# Fitting a Helical Minibinder to a DUF3168 Protein

An exposed aromatic surface poses a chemical problem: a binder must cover the oily rings without stranding the polar groups between them. The site considered here, on a DUF3168 domain-containing protein from Weeksellaceae, mixes phenylalanines with threonines, asparagines and charged residues. All structures and binding outcomes below are computed predictions, and none comes from an experiment.

Target sequence: MRNSVIEAKQWIYNELKNGGVGSIITGDLYKDFRPAGSTKEDVVVNAITINSTFFQTGAFNVNCYVPYLKVKINAIDQNVPNEIRLKAVSDKVKPILERKFTDKYNVDIEFEQTIMDGNDCYINFRLKLNAFNNN

Starting binder, 65 residues: SEKEKKTKRIIRRYQELLKEAQQIKEESLSEKERKELRTMIRLLKKWINLAKEQLSDLERKRKNQ

Modelled complex:
């Protein structure tokens, strides 16, 4: 039986939950979206693709949101990345996802990047997932 | 340890999948299917090696206590 993209997203969510991500962030772990207007450190899992031939491969995002620091430059508030918290959240998340394997699937990080998107600052982990069915 | 036992089971599972994949006759497959099968085999070999490295590290840490 082939696994759905919903099931694979849940596997990644569970790895993060069981790995204790919630214990070090101010917000929560979510699938797909975080609360609108959140000012907390949230971690969000979303799916990009899953295909199915002899085995399933998929691409997923784990986005680790960390609020900007407000810094005054020439008496004007500016948003700058909070590198201390970004590093702290990344150091918790990366070992959970890096070269992760079970008897049903494996996951690795293809790349990592910091994204500044308007009022949002987050680390994006792009994941490659492989799943091997026994049906 | 429990981690060691689990890792050994995963290695055996991946080795079984590799054996099954290697038994598939490529002449019965399309060109696209052949490429996908070869990719699956390459990935299974990669992950078996990674799992064996993790097992070796776990065994070394246990013996060094």
């Amino acid at each position: 039986m082939r696994n759905s993209v919903i099931e694979a997203k849940q596997w990644i969510y569970n790895e993060l939950k069981n790995g204790g991500v919630g214990s070090i962030i101010t917000g929560d772990l979510y699938k797909d979206f975080r609360p609108a207007g959140s000012t907390k450190e949230d971690v969000v899992v979303n799916a990009i693709t899953i295909n199915s031939t002899f085995f399933q491969t998929g691409a997923f995002n784990v986005n680790c949101y960390v609020p900007y620091l407000k810094v005054k430059i020439n008496a004007i508030d500016q948003n700058v990345p909070n590198e201390i918290r970004l590093k702290a959240v990344s150091d918790k998340v990366k070992p959970i996802l890096e070269r992760k394997f079970t008897d049903k699937y494996n996951v690795d990080i293809e790349f990592e990047q910091t994204i500044m998107d308007g009022n949002d600052c987050y680390i994006n982990f792009r994941l490659k997932l492989n799943a091997f069915n026994n049906n | 340890s429990e981690k060691e036992k689990k890792t050994k089971r995963i290695i055996r599972r991946y080795q079984e999948l590799l054996k099954e994949a290697q038994q598939i006759k490529e002449e019965s497959l399309s060109e696209k299917e052949r490429k996908e099968l070869r990719t699956m085999i390459r990935l299974l070999k990669k992950w078996i090696n990674l799992a064996k490295e993790q097992l070796s590290d776990l065994e070394r840490k246990r013996k060094n206590q």

The target presents Phe54, Phe55 and Phe101 on loops, and Asn106 and Phe132 on strands. The binder meets them with two helices and the connecting loop. Each design edits the running best, initially this starting sequence.

## 1. Thr7 to Met and Gln54 to Phe

Thr7 to Met with Gln54 to Phe, versus the running best: much weaker predicted binding. Beforehand, binder Thr7 only grazes target Phe101, while binder Gln54 rests against it. The edited binder cannot be placed reliably, so there are no new contacts to show which edit does the harm.

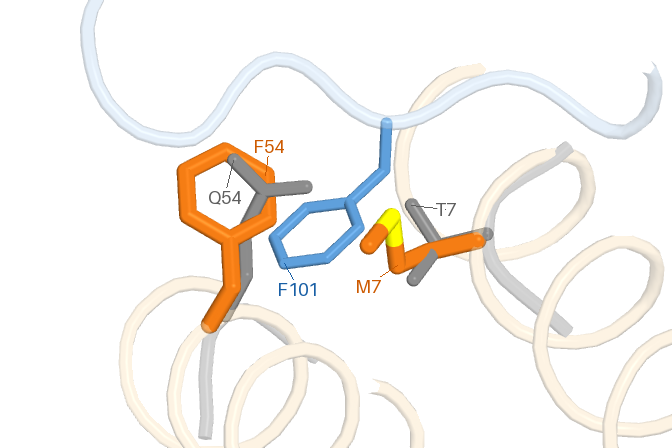
Binder edits Thr7 to Met and Gln54 to Phe beside target Phe101, with old side chains gray, new ones orange and target residues blue. These views use one predicted model apiece and draw its polar contacts as dashes; the discussion ignores those that don't recur across predictions.

## 2. Tyr14 to Gln and Leu17 to Phe

The variant with Tyr14 to Gln and Leu17 to Phe has an estimated affinity far below that of the running best. Binder Tyr14 hydrogen-bonds to target Asn106 and the backbone of Thr102 and Tyr105, and joins binder Leu17 against target Phe132. No dependable binding geometry emerges for the variant. Glutamine may lack the reach and flat face of tyrosine, although the bulkier residue at 17 could also contribute.

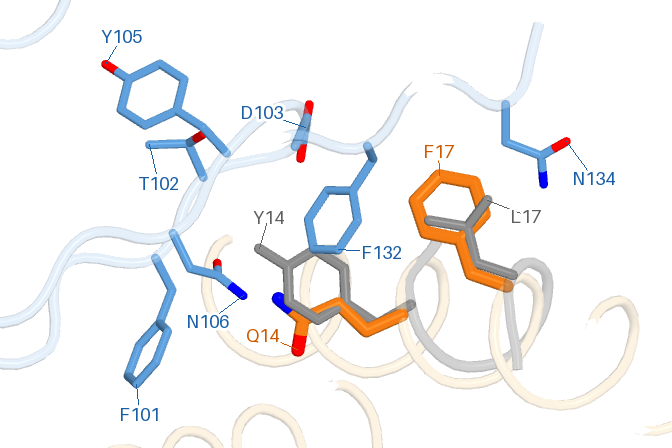
Tyr14 to Gln and Leu17 to Phe, with target Thr102, Tyr105, Asn106 and Phe132.

## 3. Tyr14 to Leu and Met40 to Tyr

The predicted effect of Tyr14 to Leu and Met40 to Tyr is that binding gets much weaker. Leucine cannot make tyrosine's side-chain hydrogen bonds, and binder Met40, which lies against target Phe54 and Phe55, gives way to a rigid ring with a polar tip. The resulting complex is too uncertain to interpret.

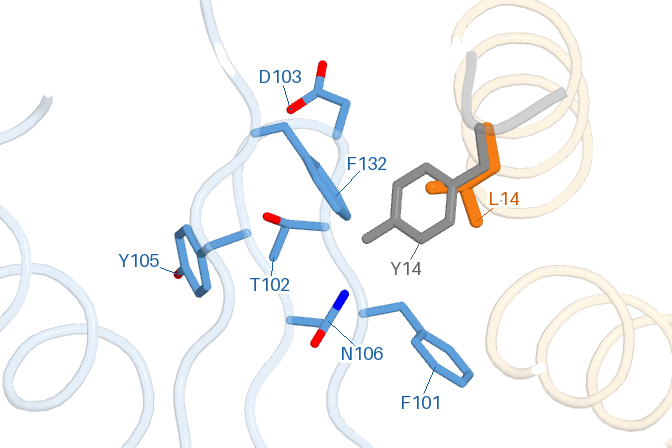
Tyr14 to Leu, with target Thr102, Tyr105, Asn106 and Phe132.

## 4. Glu36 to Arg

Glu36 to Arg is flagged by the prediction as probably looser than the running best. Binder Glu36 touches and hydrogen-bonds to target Thr53, whereas the arginine variant finds no convincing placement. A longer, oppositely charged side chain may fit poorly against this loop.

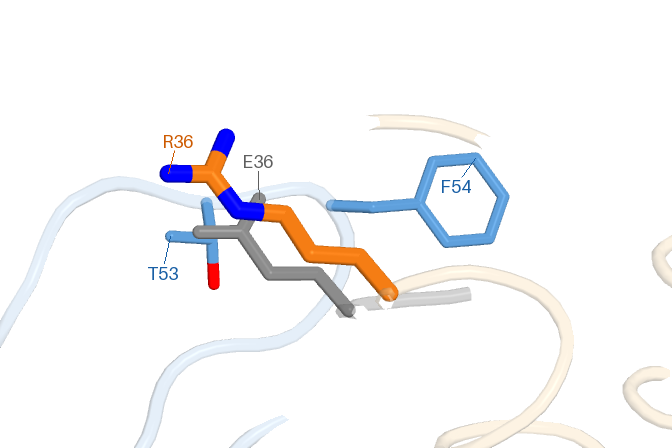
Glu36 to Arg, with target Thr53 and Phe54.

## 5. Ile10 to Val and Lys19 to Glu

With Ile10 to Val and Lys19 to Glu, predicted binding improves. Binder Ile10 contacts target Phe101, Thr102 and Asp103; the smaller valine keeps the first two. Binder position 19 makes no lasting contact before or after. These contacts do not explain the gain, and neither edit is isolated. Both are carried forward.

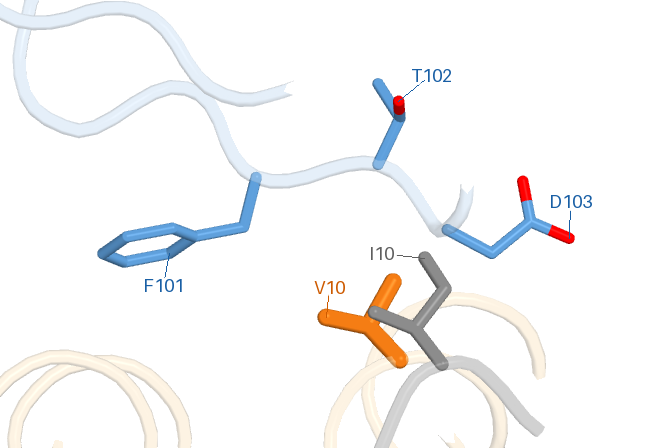
Ile10 to Val, with target Phe101, Thr102 and Asp103.

## 6. Glu36 to Thr and Trp47 to His

Glu36 to Thr with Trp47 to His, versus the running best: much weaker computed binding. Binder Trp47 spans target Phe55, Phe101, Asn106, Asn130 and Phe132, while binder Glu36 leans on target Thr53 and Phe54. The variant has no trustworthy bound structure. Histidine probably cannot cover tryptophan's footprint, though shortening residue 36 may also be costly.

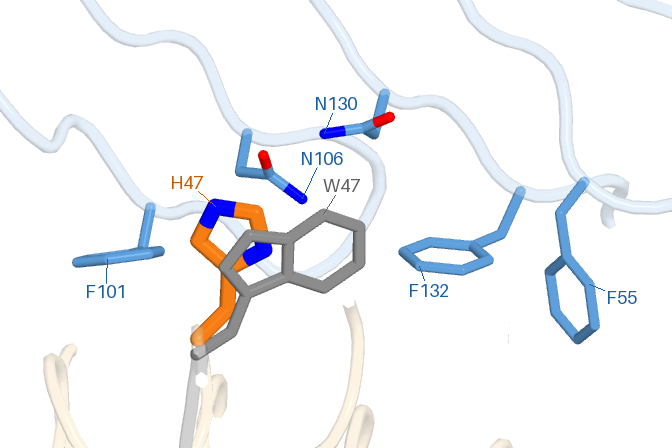
Trp47 to His, with target Phe55, Phe101, Asn106, Asn130 and Phe132.

## 7. Arg13 to Thr and Met40 to Phe

For Arg13 to Thr with Met40 to Phe, affinity is estimated to be far lower than that of the running best. Binder Arg13 lies against target Asp103, which threonine scarcely reaches. At binder position 40, phenylalanine keeps methionine's contact with target Phe55 but loses Phe54, while binder Tyr14 picks up target Phe101. Removing a positive charge beside an aspartate is one plausible cost.

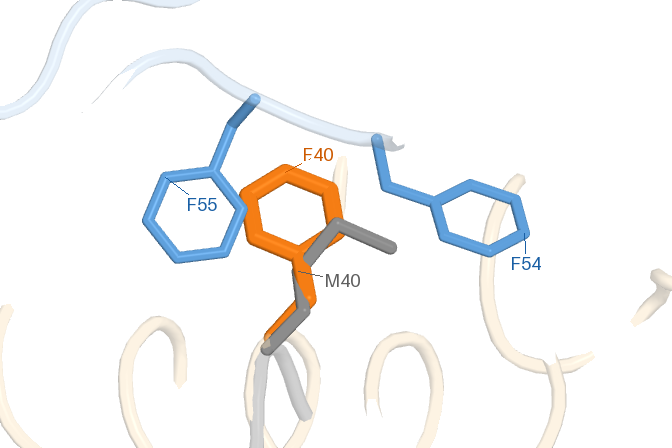
Met40 to Phe, with target Phe54 and Phe55.

## 8. Lys8 to Glu and Met40 to Phe

The expected effect of Lys8 to Glu and Met40 to Phe is that binding gets stronger. Here binder Phe40 retains target Phe54 and Phe55 and also reaches Phe132, plausibly because a ring fills this aromatic cluster well. Binder Tyr14 gains target Phe101, and binder Leu43 gains target Phe55. Binder position 8 has no persistent contact in either form, though its charge could matter.

Both edits are kept. Since design 7 also contains Phe40, its decline now points toward the loss of Arg13.

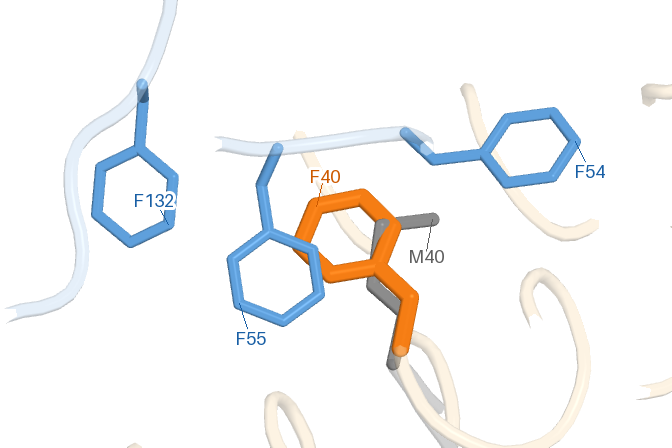
Met40 to Phe, with target Phe54, Phe55 and Phe132.

## 9. Phe40 to Leu and Leu43 to Glu

Phe40 to Leu with Leu43 to Glu is modelled as probably looser than the running best. Binder Leu40 keeps only target Phe55. Binder Glu43 trades leucine's contact with that ring for a salt bridge to target Lys128 and a hydrogen bond to Asn130. Among other shifts, binder Trp47 loses target Phe55 and Asn130. The new polar bonds apparently do not repay the lost packing.

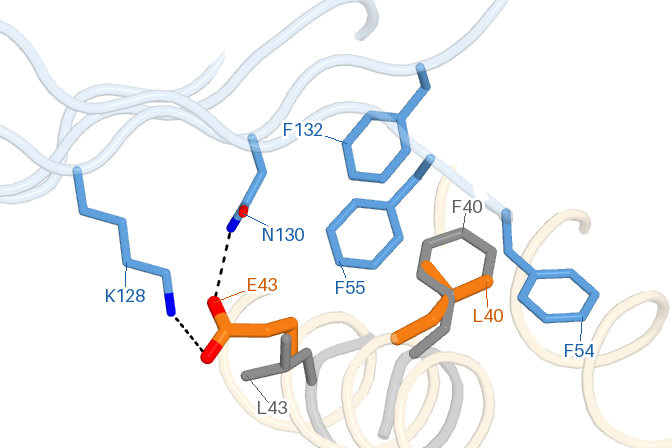
Phe40 to Leu and Leu43 to Glu, with target Phe54, Phe55, Lys128, Asn130 and Phe132.

## 10. Trp47 to Leu and Ala51 to Ile

With Trp47 to Leu and Ala51 to Ile, predicted binding weakens sharply. Binder Leu47 still meets target Phe101 and Asn106 but gives up Phe55, Asn130 and Phe132. Binder Ile51 presses on target Phe101, which alanine only brushes. The shrunken footprint at 47 seems the likelier cause, although isoleucine is not tested alone.

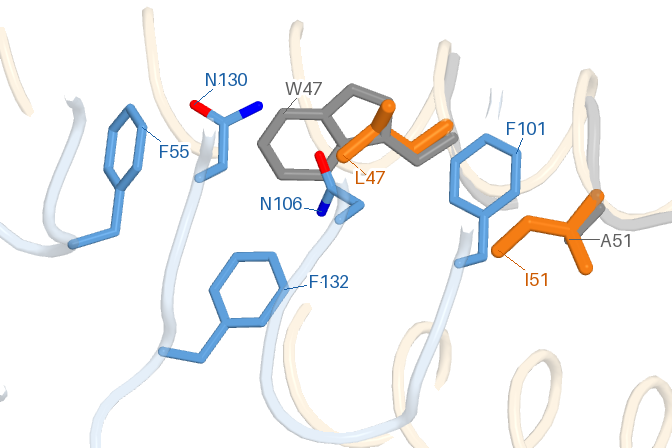
Trp47 to Leu and Ala51 to Ile, with target Phe55, Phe101, Asn106, Asn130 and Phe132.

## 11. Tyr14 to Leu and Gln54 to Arg

Tyr14 to Leu with Gln54 to Arg, versus the running best: much weaker modelled binding. Both original binder residues touch target Phe101 and hydrogen-bond to the target backbone, Tyr14 at Thr102 and Gln54 at Arg99. Disturbing these bonds may be why the variant has no well-defined position on the target.

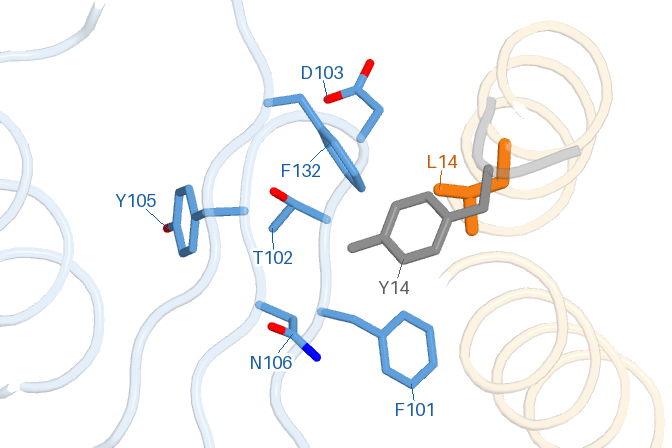
Tyr14 to Leu, with target Phe101, Thr102, Asn106 and Phe132.

## 12. Tyr14 to Thr and Leu17 to Val

The variant with Tyr14 to Thr and Leu17 to Val has a computed affinity far below that of the running best. Both edits shorten side chains that cover target Phe132, and no reliable complex results. Threonine retains a hydroxyl, but probably holds it too near the helix to reach target Thr102 and Asn106.

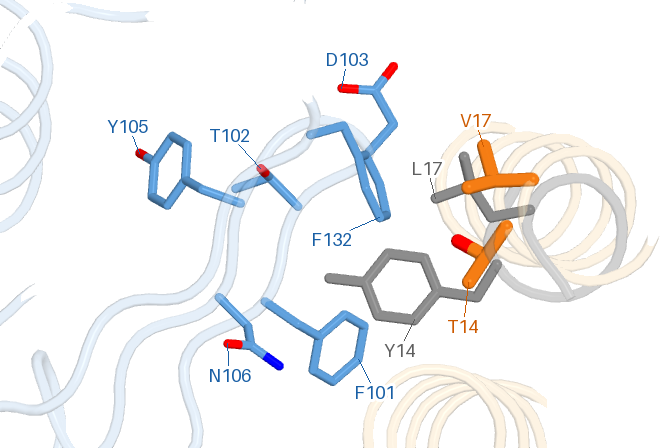
Tyr14 to Thr and Leu17 to Val, with target Thr102, Asn106 and Phe132.

## 13. Ala51 to Val

The predicted effect of Ala51 to Val is that binding gets stronger. Alanine hardly reaches target Phe101, whereas valine sits against the ring, presumably burying more of it. This single edit is carried forward. It also shows that some added bulk is welcome here, supporting the suspicion that design 10 suffers from losing Trp47.

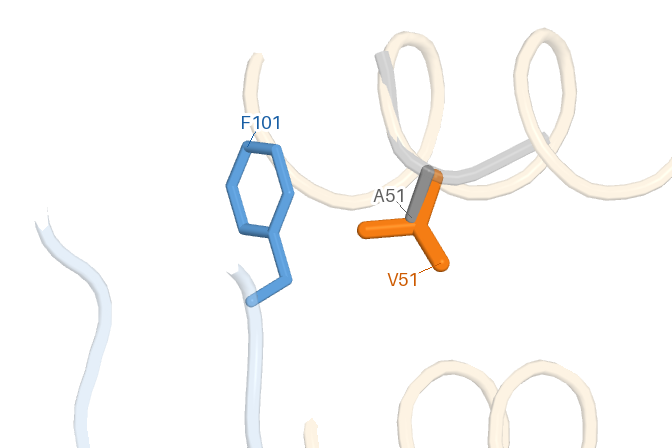
Ala51 to Val, with target Phe101.

## 14. Glu36 to Asn

Glu36 to Asn is flagged by the prediction as probably much looser than the running best. Asparagine preserves glutamate's contacts with target Thr53 and Phe54 and adds a hydrogen bond to Thr53, so the contacts leave the loss unexplained. Like arginine and threonine before it, it removes a negative charge, which may matter.

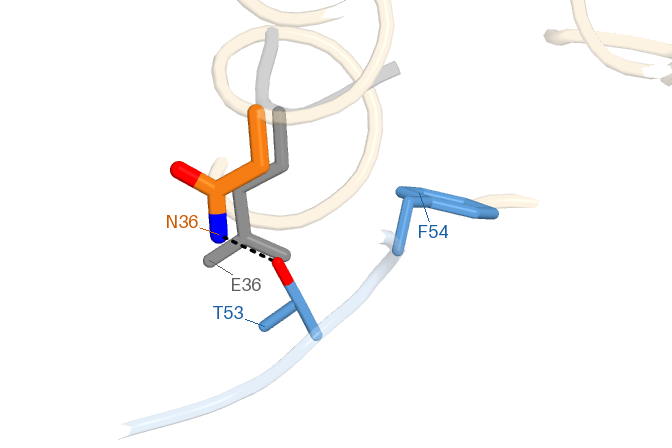
Glu36 to Asn, with target Thr53 and Phe54.

## 15. Lys32 to Glu

With Lys32 to Glu, predicted binding holds steady. Neither side chain consistently meets the target, which may be why the charge reversal is tolerated. Binder Val10 gains a contact with target Asp103 without evident benefit, and the edit is not kept.

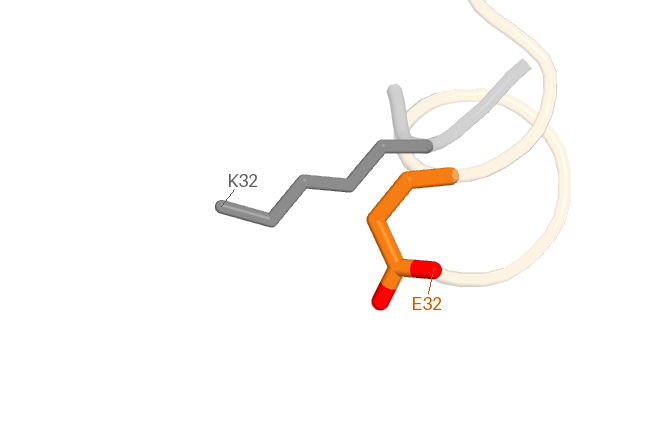
Lys32 to Glu, with no target residue near enough to draw.

## 16. Val10 to Ile and Thr39 to Lys

Val10 to Ile with Thr39 to Lys, versus the running best: about equivalent in predicted binding. Isoleucine touches target Phe101 and Thr102 just as valine does. Binder Thr39 has no stable contact, while Lys39 brings a like charge near target Lys128. Either both edits matter little or their effects cancel, and neither is retained.

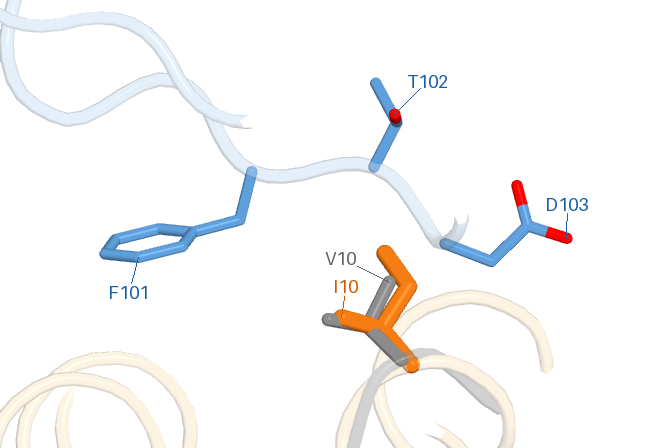
Val10 to Ile, with target Phe101, Thr102 and Asp103.

## 17. Leu17 to Ile

The Leu17 to Ile variant's affinity is estimated to be close to that of the running best. Both isomers contact target Phe132, suggesting that either branching pattern serves. Binder Tyr14 gains target Asp103 and binder Leu44 gains target Phe132, to no clear advantage. Leu17 stays.

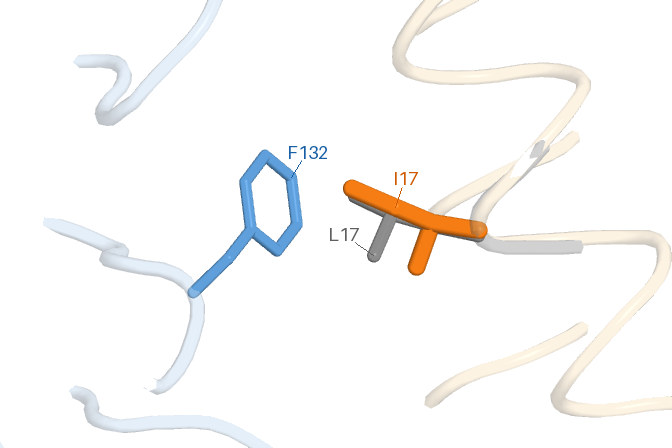
Leu17 to Ile, with target Phe132.

## 18. Tyr14 to Trp and Leu37 to Phe

The expected effect of Tyr14 to Trp and Leu37 to Phe is that binding gets much weaker. Tryptophan is aromatic but lacks the hydroxyl with which tyrosine can bond to target Thr102 and Asn106. Binder Leu37 already meets target Phe54, so a larger residue might crowd it. With no credible bound arrangement, both explanations remain tentative.

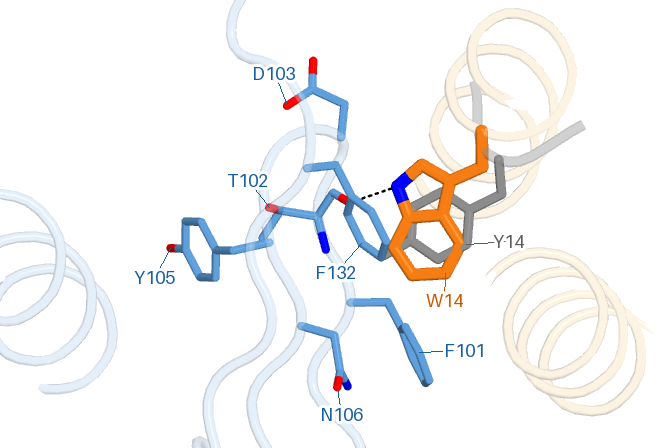
Tyr14 to Trp, with target Phe101, Thr102, Asn106 and Phe132.

## 19. Ile24 to Val

Ile24 to Val is modelled as probably indistinguishable from the running best. Ile24, in the binder's loop, touches target Phe54, and the shorter valine no longer does so consistently. That contact appears dispensable, but the edit brings no gain and is not adopted.

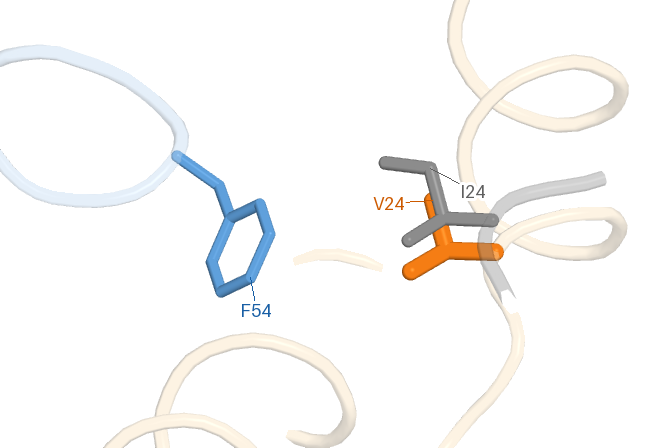
Ile24 to Val, with target Phe54.

## What the target asks of a binder

The best overall is design 13, which carries Lys8 to Glu, Ile10 to Val, Lys19 to Glu, Met40 to Phe and Ala51 to Val. It is predicted to bind far better than the start, with a confidently modelled interface.

Final sequence: SEKEKKTERVIRRYQELLEEAQQIKEESLSEKERKELRTFIRLLKKWINLVKEQLSDLERKRKNQ

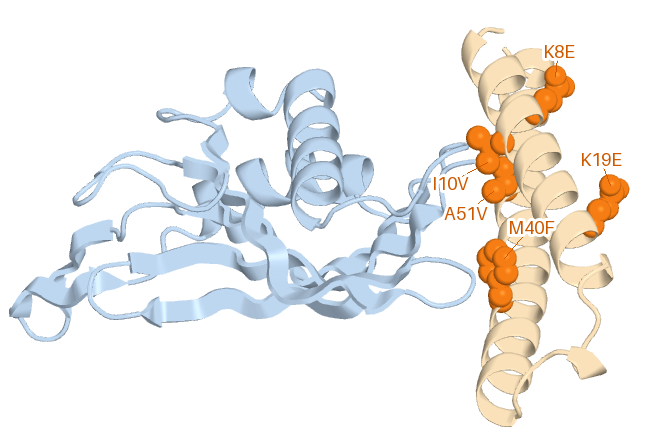
The final complex, with the target pale blue, the binder pale orange and side chains that differ from the start as orange spheres.

The predictions favor an aromatic core on the binder. Tyr14 combines ring packing with hydrogen bonds to target Thr102 and Asn106, Trp47 bridges target Phe55, Phe101 and Phe132, and Phe40 meets target Phe54, Phe55 and Phe132. Every design replacing Tyr14 or Trp47 fares far worse, although each also carries a second edit.

Around this core, they favor aliphatic side chains: binder Val10 and Val51 against target Phe101, leucine or isoleucine at 17 against target Phe132, and leucines at 37 and 43 against target Phe54 and Phe55 respectively. At the rim, they support keeping binder Glu36 and, less directly, Arg13 and Gln54.

The predictions disfavor shrinking the core rings, giving up the tyrosine hydroxyl, or trading nonpolar packing for polar bonds. An added hydrogen bond or salt bridge does not by itself mean tighter predicted binding.